Target, a VF_A0006 family four-cysteine protein from Burkholderiaceae: MQPALADGGASYDDCMLLGLRDARNAVASDYIQRSCYALYRNSAMLLPRERAYYECILQNMPGAREQFAIMRINQICSRRGQL

Starting design, a 94-residue minibinder: SLSRKEILKKIAKLAMEAFRNGGSDDDKEFQAAMQSVADKMDPETADALIDMLEEVAKAKSEKSARRRFMSFALSNGFSRSEAEYYFNEAKKEQ

Backbone model:
């Protein structure tokens, strides 16, 4: 039997709906998708710093509108994810 | 690992791409290329790289874009002649 997806499936969908509500940029949307996946469908082996990175992305990337803001948000979140 | 010359070459290509494609159709590739270079830098230099690329993307002329790229390169210890060379090389690419 494959690992159950029950805890991750609905939470992943909710994460995606919330994060993409104000989608304005495809690159930002890709960051949000990857973060939702990591936290809710691939969470079993996340290190604390990896979780911190993805949570930072989900808090700050929604609604980002242009590529340089996205780059700055990613750089800041990458620093937060380092111990 | 990349030499400083190869890093400078990549930065010049990023700068020319930012100047030409301020509203580019394929931002994923540009983002990945920038991240690849930034990962080899300390945080302060990576922030300065992003600052330079944003200013270049807003530049109204190639002369202004070149000036902003050159300022970044010289501030980070690259030689003027190498920086000029790689900016001109990036300009030749379509």
């Amino acid at each position: 039997m494959q690992p159950a997806l029950a805890d991750g499936g609905a939470s992943y969908d909710d994460c995606m709906l919330l994060g993409l509500r104000d989608a304005r940029n495809a690159v930002a949307s890709d960051y949000i998708q990857r973060s939702c996946y990591a936290l809710y469908r691939n969470s079993a082996m996340l290190l604390p710093r990896e979780r911190a990175y993805y949570e930072c992305i989900l808090q700050n990337m929604p609604g980002a509108r242009e590529q340089f803001a996205i780059m700055r948000i990613n750089q800041i979140c990458s620093r937060r994810g380092q111990l | 690992s990349l030499s400083r010359k190869e890093i400078l070459k990549k930065i010049a290509k990023l700068a020319m791409e930012a100047f030409r494609n301020g509203g580019s159709d394929d931002d994923k590739e540009f983002q990945a290329a920038m991240q690849s270079v930034a990962d080899k830098m300390d945080p302060e230099t990576a922030d300065a790289l992003i600052d330079m690329l944003e200013e270049v993307a807003k530049a109204k002329s190639e002369k202004s874009a070149r000036r902003r790229f050159m300022s970044f390169a010289l501030s980070n210890g690259f030689s003027r002649s190498e920086a000029e060379y790689y900016f001109n090389e990036a300009k030749k690419e379509q």

The site comprises the target's helical residues A26, V27, D30, Y31, Q67, F68, I70, M71, R72, N74, Q75 and R79, with N25, R65 and E66 in loops. The binder faces it with its second and third helices. All structures and outcomes here are computed, so any change in binding is a prediction, not a measurement. Each round is compared with the current lead, initially the starting design.

## Round 1

P43E/D47Y/E54W ranks far worse. In the lead's third helix, P43 rests against target R79, while D47 and E54 form salt bridges to target R79 and R72. Tyrosine and tryptophan replace those charges with bulk, a plausible cost, but the variant cannot be reliably placed on the target.

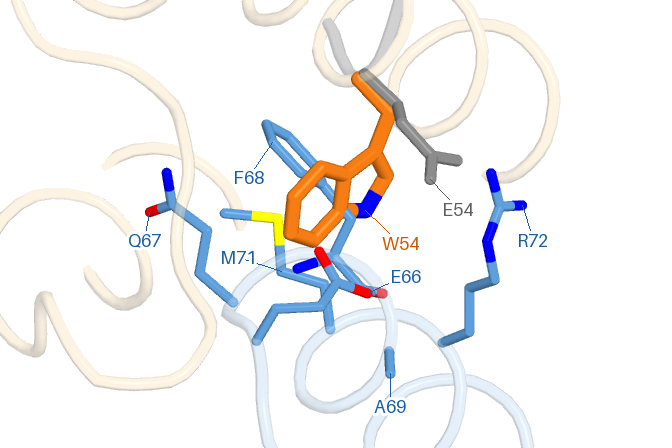
E54W overlaid on the lead's pose near target E66, F68 and R72, with the old side chain gray, the new one orange and target residues blue. Only one of the repeated predictions is pictured each time, with dashes for its possible hydrogen bonds; a bond that most other predictions lack is treated as absent in the text.

## Round 2

F30Y/D47Q/I50Y is predicted to bind far worse. The lead's F30 and I50 both touch target M71, and F30 also meets target F68. Tyrosines bring hydroxyls to this greasy patch, while glutamine cannot form a salt bridge with target R79. Any of these could matter, as the variant's position is uncertain.

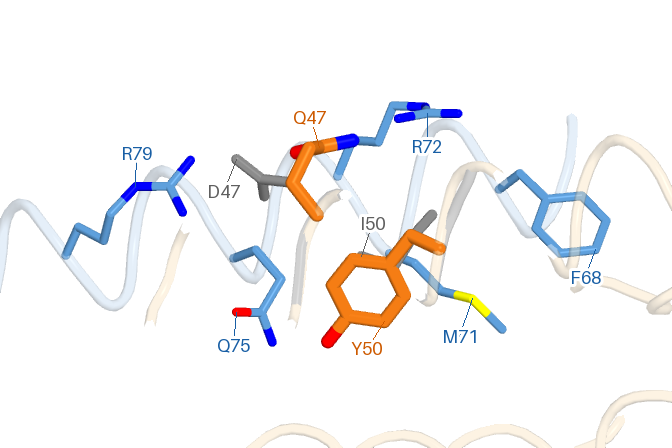
I50Y and D47Q overlaid on the lead's pose, with target M71, R72, Q75 and R79.

## Round 3

With I50N alone, the modelled interface deteriorates sharply. Isoleucine lies against target M71, R72 and Q75, whereas asparagine yields no dependable binding geometry. A short polar amide probably cannot replace a hydrocarbon side chain here.

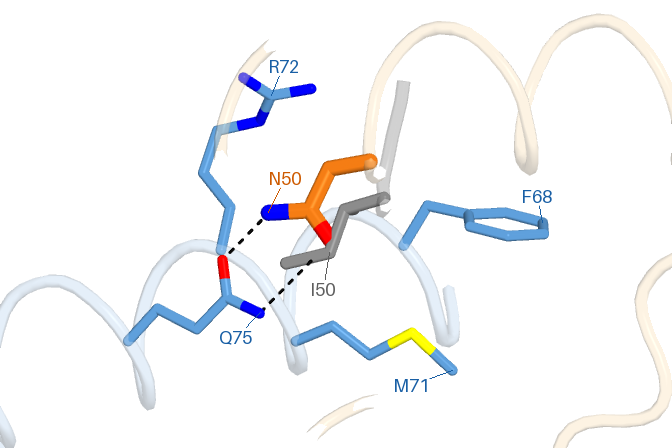
I50N beside target F68, M71, R72 and Q75.

## Round 4

D27E/Q31K/E54D ranks far worse. In the lead, loop residue D27 grazes target V27 and Q67, and Q31 lies against target V27 and M71. Lysine brings charge to that nonpolar surface, and the shorter D54 may struggle to reach target R72. Both ideas remain conjecture without a trustworthy model of the complex.

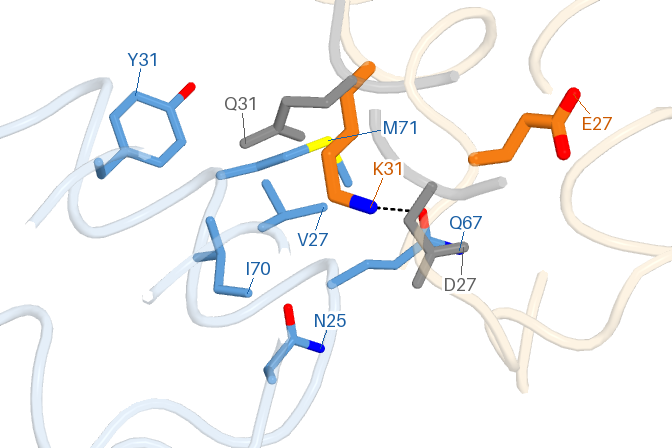
Q31K and D27E near target N25, V27, Q67 and M71.

## Round 5

Q31V/A38Y/I50L is predicted to destabilize the complex. Valine shortens the side chain facing target V27 and M71, tyrosine adds bulk where alanine just reaches target Q75, and leucine reshapes position 50. The binding arrangement is again unresolved, and the effects cannot be separated.

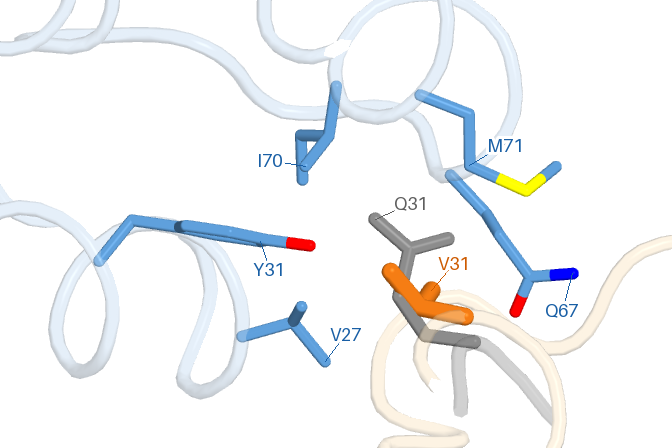
Q31V with target V27, Y31, Q67 and M71.

## Round 6

G23P/S24D/K28F ranks better and becomes the lead. K28, in the second helix, only brushed target V27 and D30; phenylalanine settles against both and against target A26, probably offering a better nonpolar fit. In the preceding loop, P23 lightly touches target E66, Q67 and F68, while D24 has no persistent partner.

Proline may also stiffen the loop, where G22's backbone now hydrogen-bonds to target Q67 and D26 to the backbone of target A26. No single change can be credited.

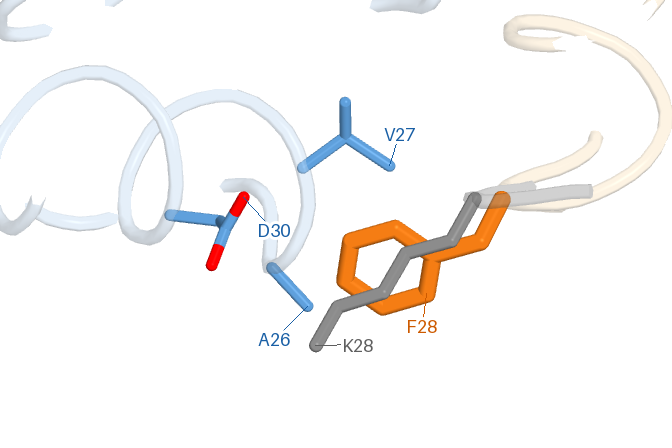
K28F beside target A26, V27 and D30.

## Round 7

P23N/F30H/L53F is predicted to bind worse. N23 forms hydrogen bonds to target E66 and Q67, and F53 touches target F68 as leucine did. However, the more polar H30 gives up phenylalanine's contacts with target Q67, F68 and M71, and the G22 and D26 hydrogen bonds disappear. These losses seem to outweigh the new bonds.

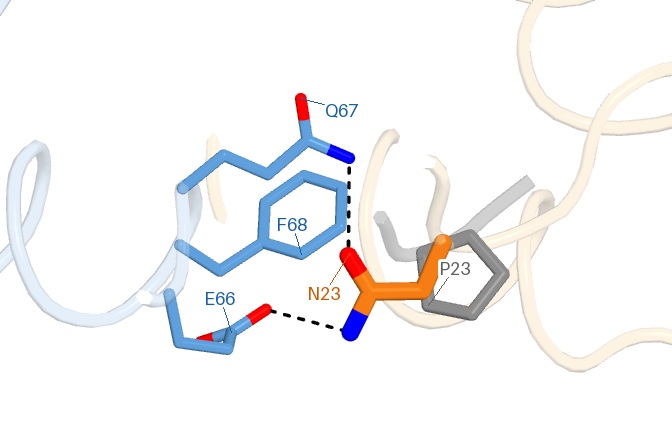
P23N with target E66, Q67 and F68.

## Round 8

The modelled interface improves with D39N, which is carried forward. Aspartate at this second-helix position had no steady partner, whereas the neutral amide hydrogen-bonds to target Q75. Binder Q31 also gains a bond to the backbone of target Q67, although F30 leaves target F68. The benefit may come from the new bonds or from shedding an unpaired charge.

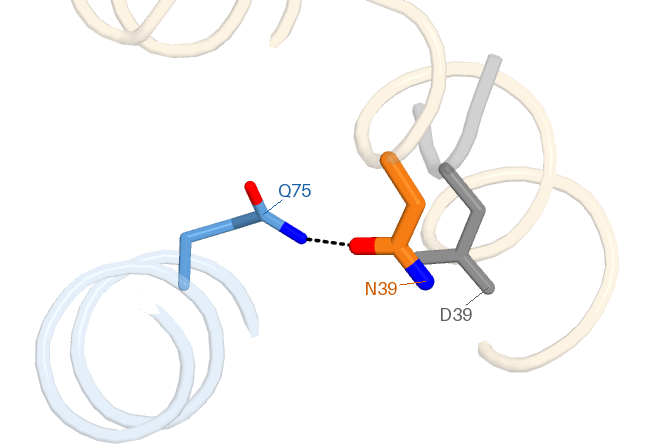
D39N and target Q75.

## Round 9

P23A/A38G/E54R ranks worse. A23 still bonds to target Q67, and R54 trades a salt bridge with target R72 for one with target E66, previously an unfavorable like-charged neighbor. G38 loses alanine's contact with target Q75. Glycine may loosen the helix and arginine may repel target R72, though neither effect is isolated.

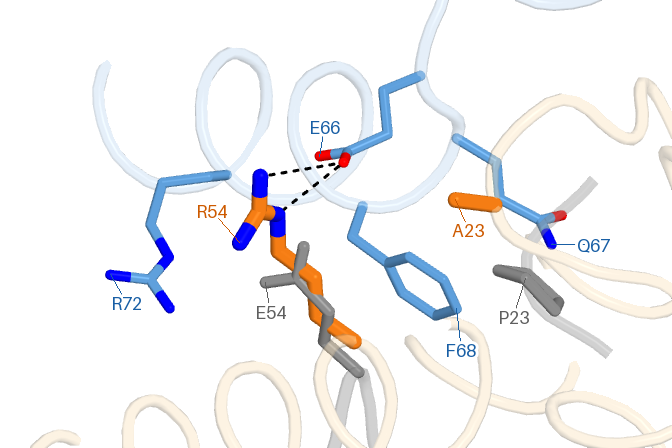
E54R and P23A near target E66, Q67, F68 and R72.

## Round 10

K5E/D26S/F30I is predicted to destabilize the complex. Position 5, in the first helix, stays clear of the target. S26 loses aspartate's hydrogen bonds to target N25 and A26, and I30 only skims target Q67, where phenylalanine pressed against target Q67 and M71. Both smaller side chains may lack the necessary reach.

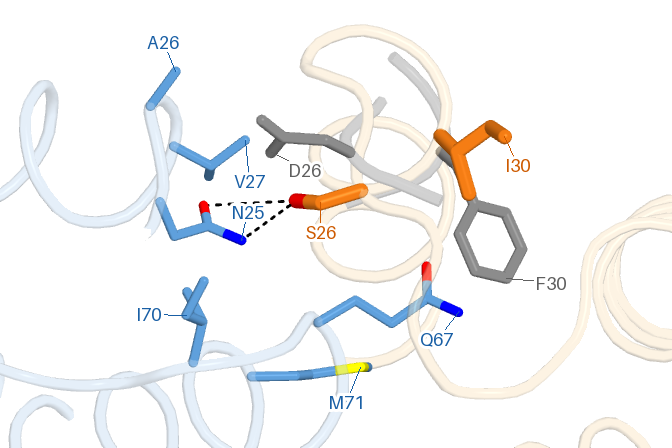
D26S and F30I with target N25, A26, Q67 and M71.

## Round 11

Under F28P/A38Y/P43E, the modelled interface deteriorates greatly. E43 gains a salt bridge to target R79, and Y38 retains contact with target Q75. P28, however, touches only target V27, giving up A26 and D30, and binder D26, Q31 and Q35 all lose hydrogen bonds. Proline may both uncover this patch and distort the helix.

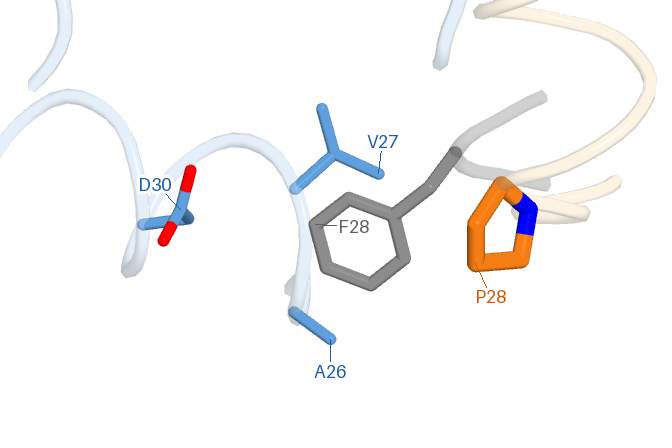
F28P beside target A26, V27 and D30.

## Round 12

D26G/F28L/Q31M ranks worse. M31 extends to target I70 but lacks glutamine's hydrogen bond to target Q67. G26 bonds to target Q67 instead of N25 and A26, L28 falls short of target A26, and N39 releases target Q75. Methionine's wider contact apparently does not compensate.

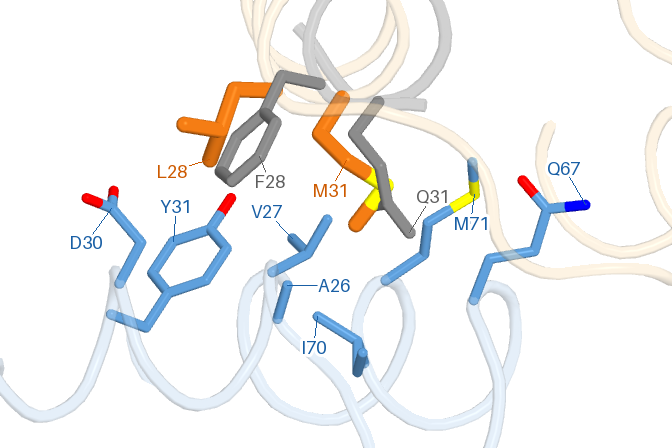
Q31M and F28L with target A26, V27, D30, I70 and M71.

## Round 13

M34Q/N39P/L53I is predicted to bind much worse. Glutamine puts a polar group where methionine met target M71, proline removes the amide that bonded to target Q75 and may break the helix, and isoleucine alters a light contact with target F68. No reliable complex emerges to distinguish these explanations.

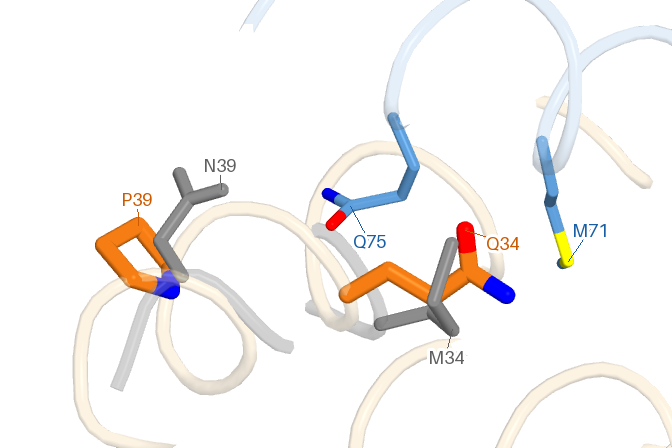
N39P and M34Q overlaid on the lead's pose, with target M71 and Q75.

## Round 14

For M34V/Q35S/A38T, the modelled interface deteriorates. V34 still touches target M71, S35 keeps glutamine's hydrogen bond to target N74 but not to Q75, and T38 bonds to target Q75 instead. Binder F30 and Q31 both lose their hold on target Q67. Valine and threonine branch close to the backbone and may suit this helix poorly.

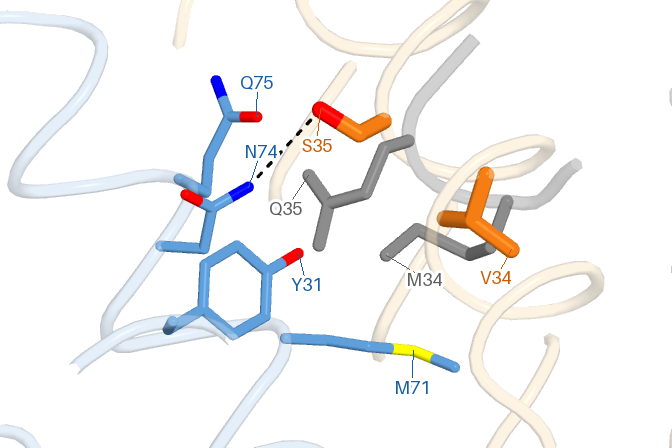
Q35S and M34V near target M71, N74 and Q75.

## Round 15

A38V ranks worse. Valine touches target Q75 as alanine did, but binder F30 and Q31 lose target M71, and D24 approaches the like-charged target E66. F30 and M34 do gain target F68, so the extra bulk seems to shift the helix into a less favorable seat.

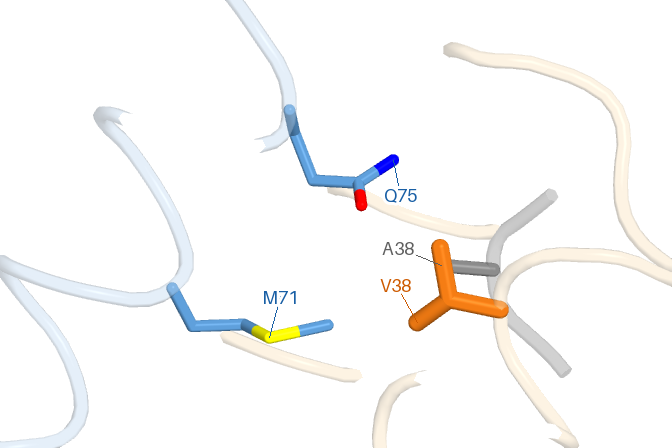
A38V beside target M71 and Q75.

## Round 16

Q31H/Q35K/E54S is predicted to stabilize the complex and becomes the lead. H31 keeps target V27 and M71, and exchanges glutamine's hydrogen bond to target Q67 for contact and a hydrogen bond with target Y31. K35 lies along target M71, abandoning bonds to target N74 and Q75. S54 forfeits the salt bridge to target R72 but hydrogen-bonds to target E66, plausibly relieving repulsion.

Binder D24 now reaches target R65, while N39 loses its bond to target Q75. The gain belongs to the combination.

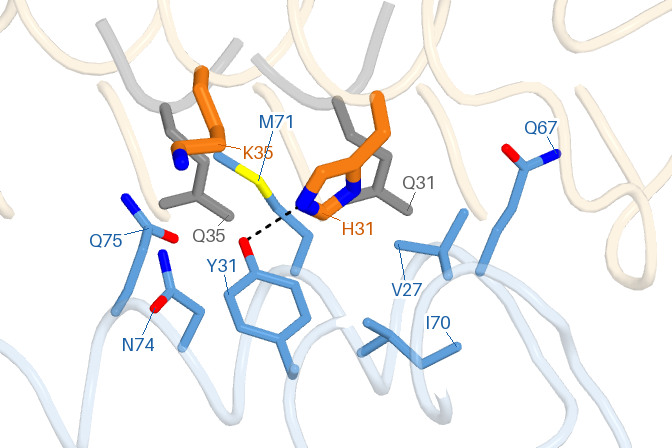
Q31H and Q35K with target V27, Y31, M71, N74 and Q75.

## Round 17

I50L ranks about the same, and the lead is retained. Leucine keeps target M71 and R72 while losing F68 and Q75. Set beside I50N, this suggests that hydrophobic character matters more here than exact branching.

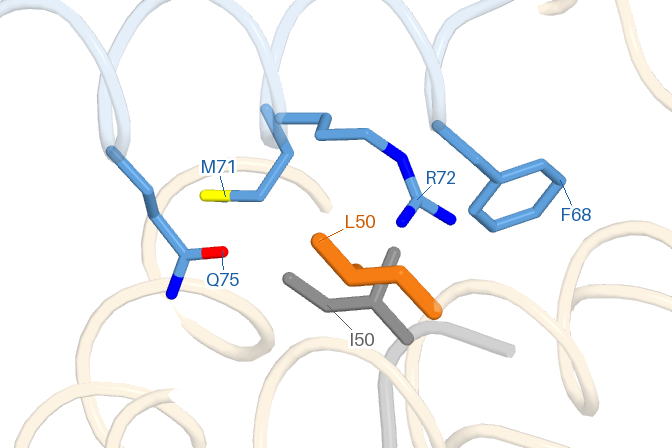
I50L with target F68, M71, R72 and Q75.

## The design and its target

The best design carries G23P/S24D/K28F/Q31H/Q35K/D39N/E54S. It ranks far better than the start, and its interface is predicted with confidence.

Final sequence: SLSRKEILKKIAKLAMEAFRNGPDDDDFEFHAAMKSVANKMDPETADALIDMLSEVAKAKSEKSARRRFMSFALSNGFSRSEAEYYFNEAKKEQ

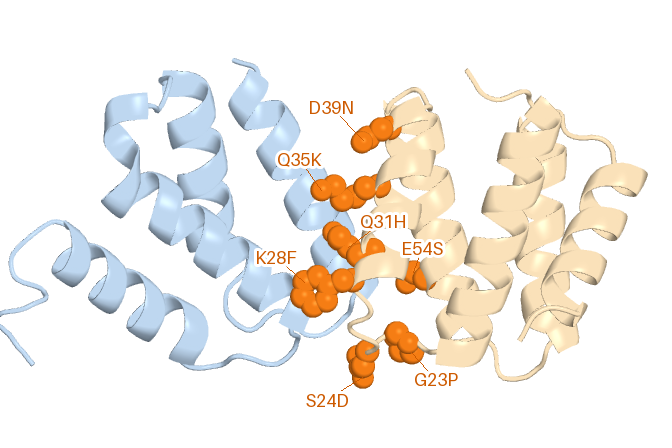
The whole final complex, with the target pale blue, the binder pale orange and side chains that differ from the start as orange spheres.

The predictions favor hydrophobic cover over target F68 and M71, supplied by binder F30, M34 and isoleucine or leucine at 50, with L53 and A57 alongside. They also favor an aromatic at binder 28 against target A26, V27 and D30, although that change is never tested alone.

Around this core, the favored design pairs binder H31 with target Y31, a small neutral S54 with target E66, and acidic D24 and D51 with target R65 and R72. The backbone of binder G22 and P23 holds target Q67. Asparagine is preferred to aspartate at 39, though its hydrogen bond does not persist.

The clearest changes to avoid are asparagine at binder 50 and valine in place of the small A38. Evidence from combined changes also argues against replacing F30 or F28, or putting proline into the second helix. In these models, a new hydrogen bond or salt bridge seldom rescues a design that gives up close nonpolar contact.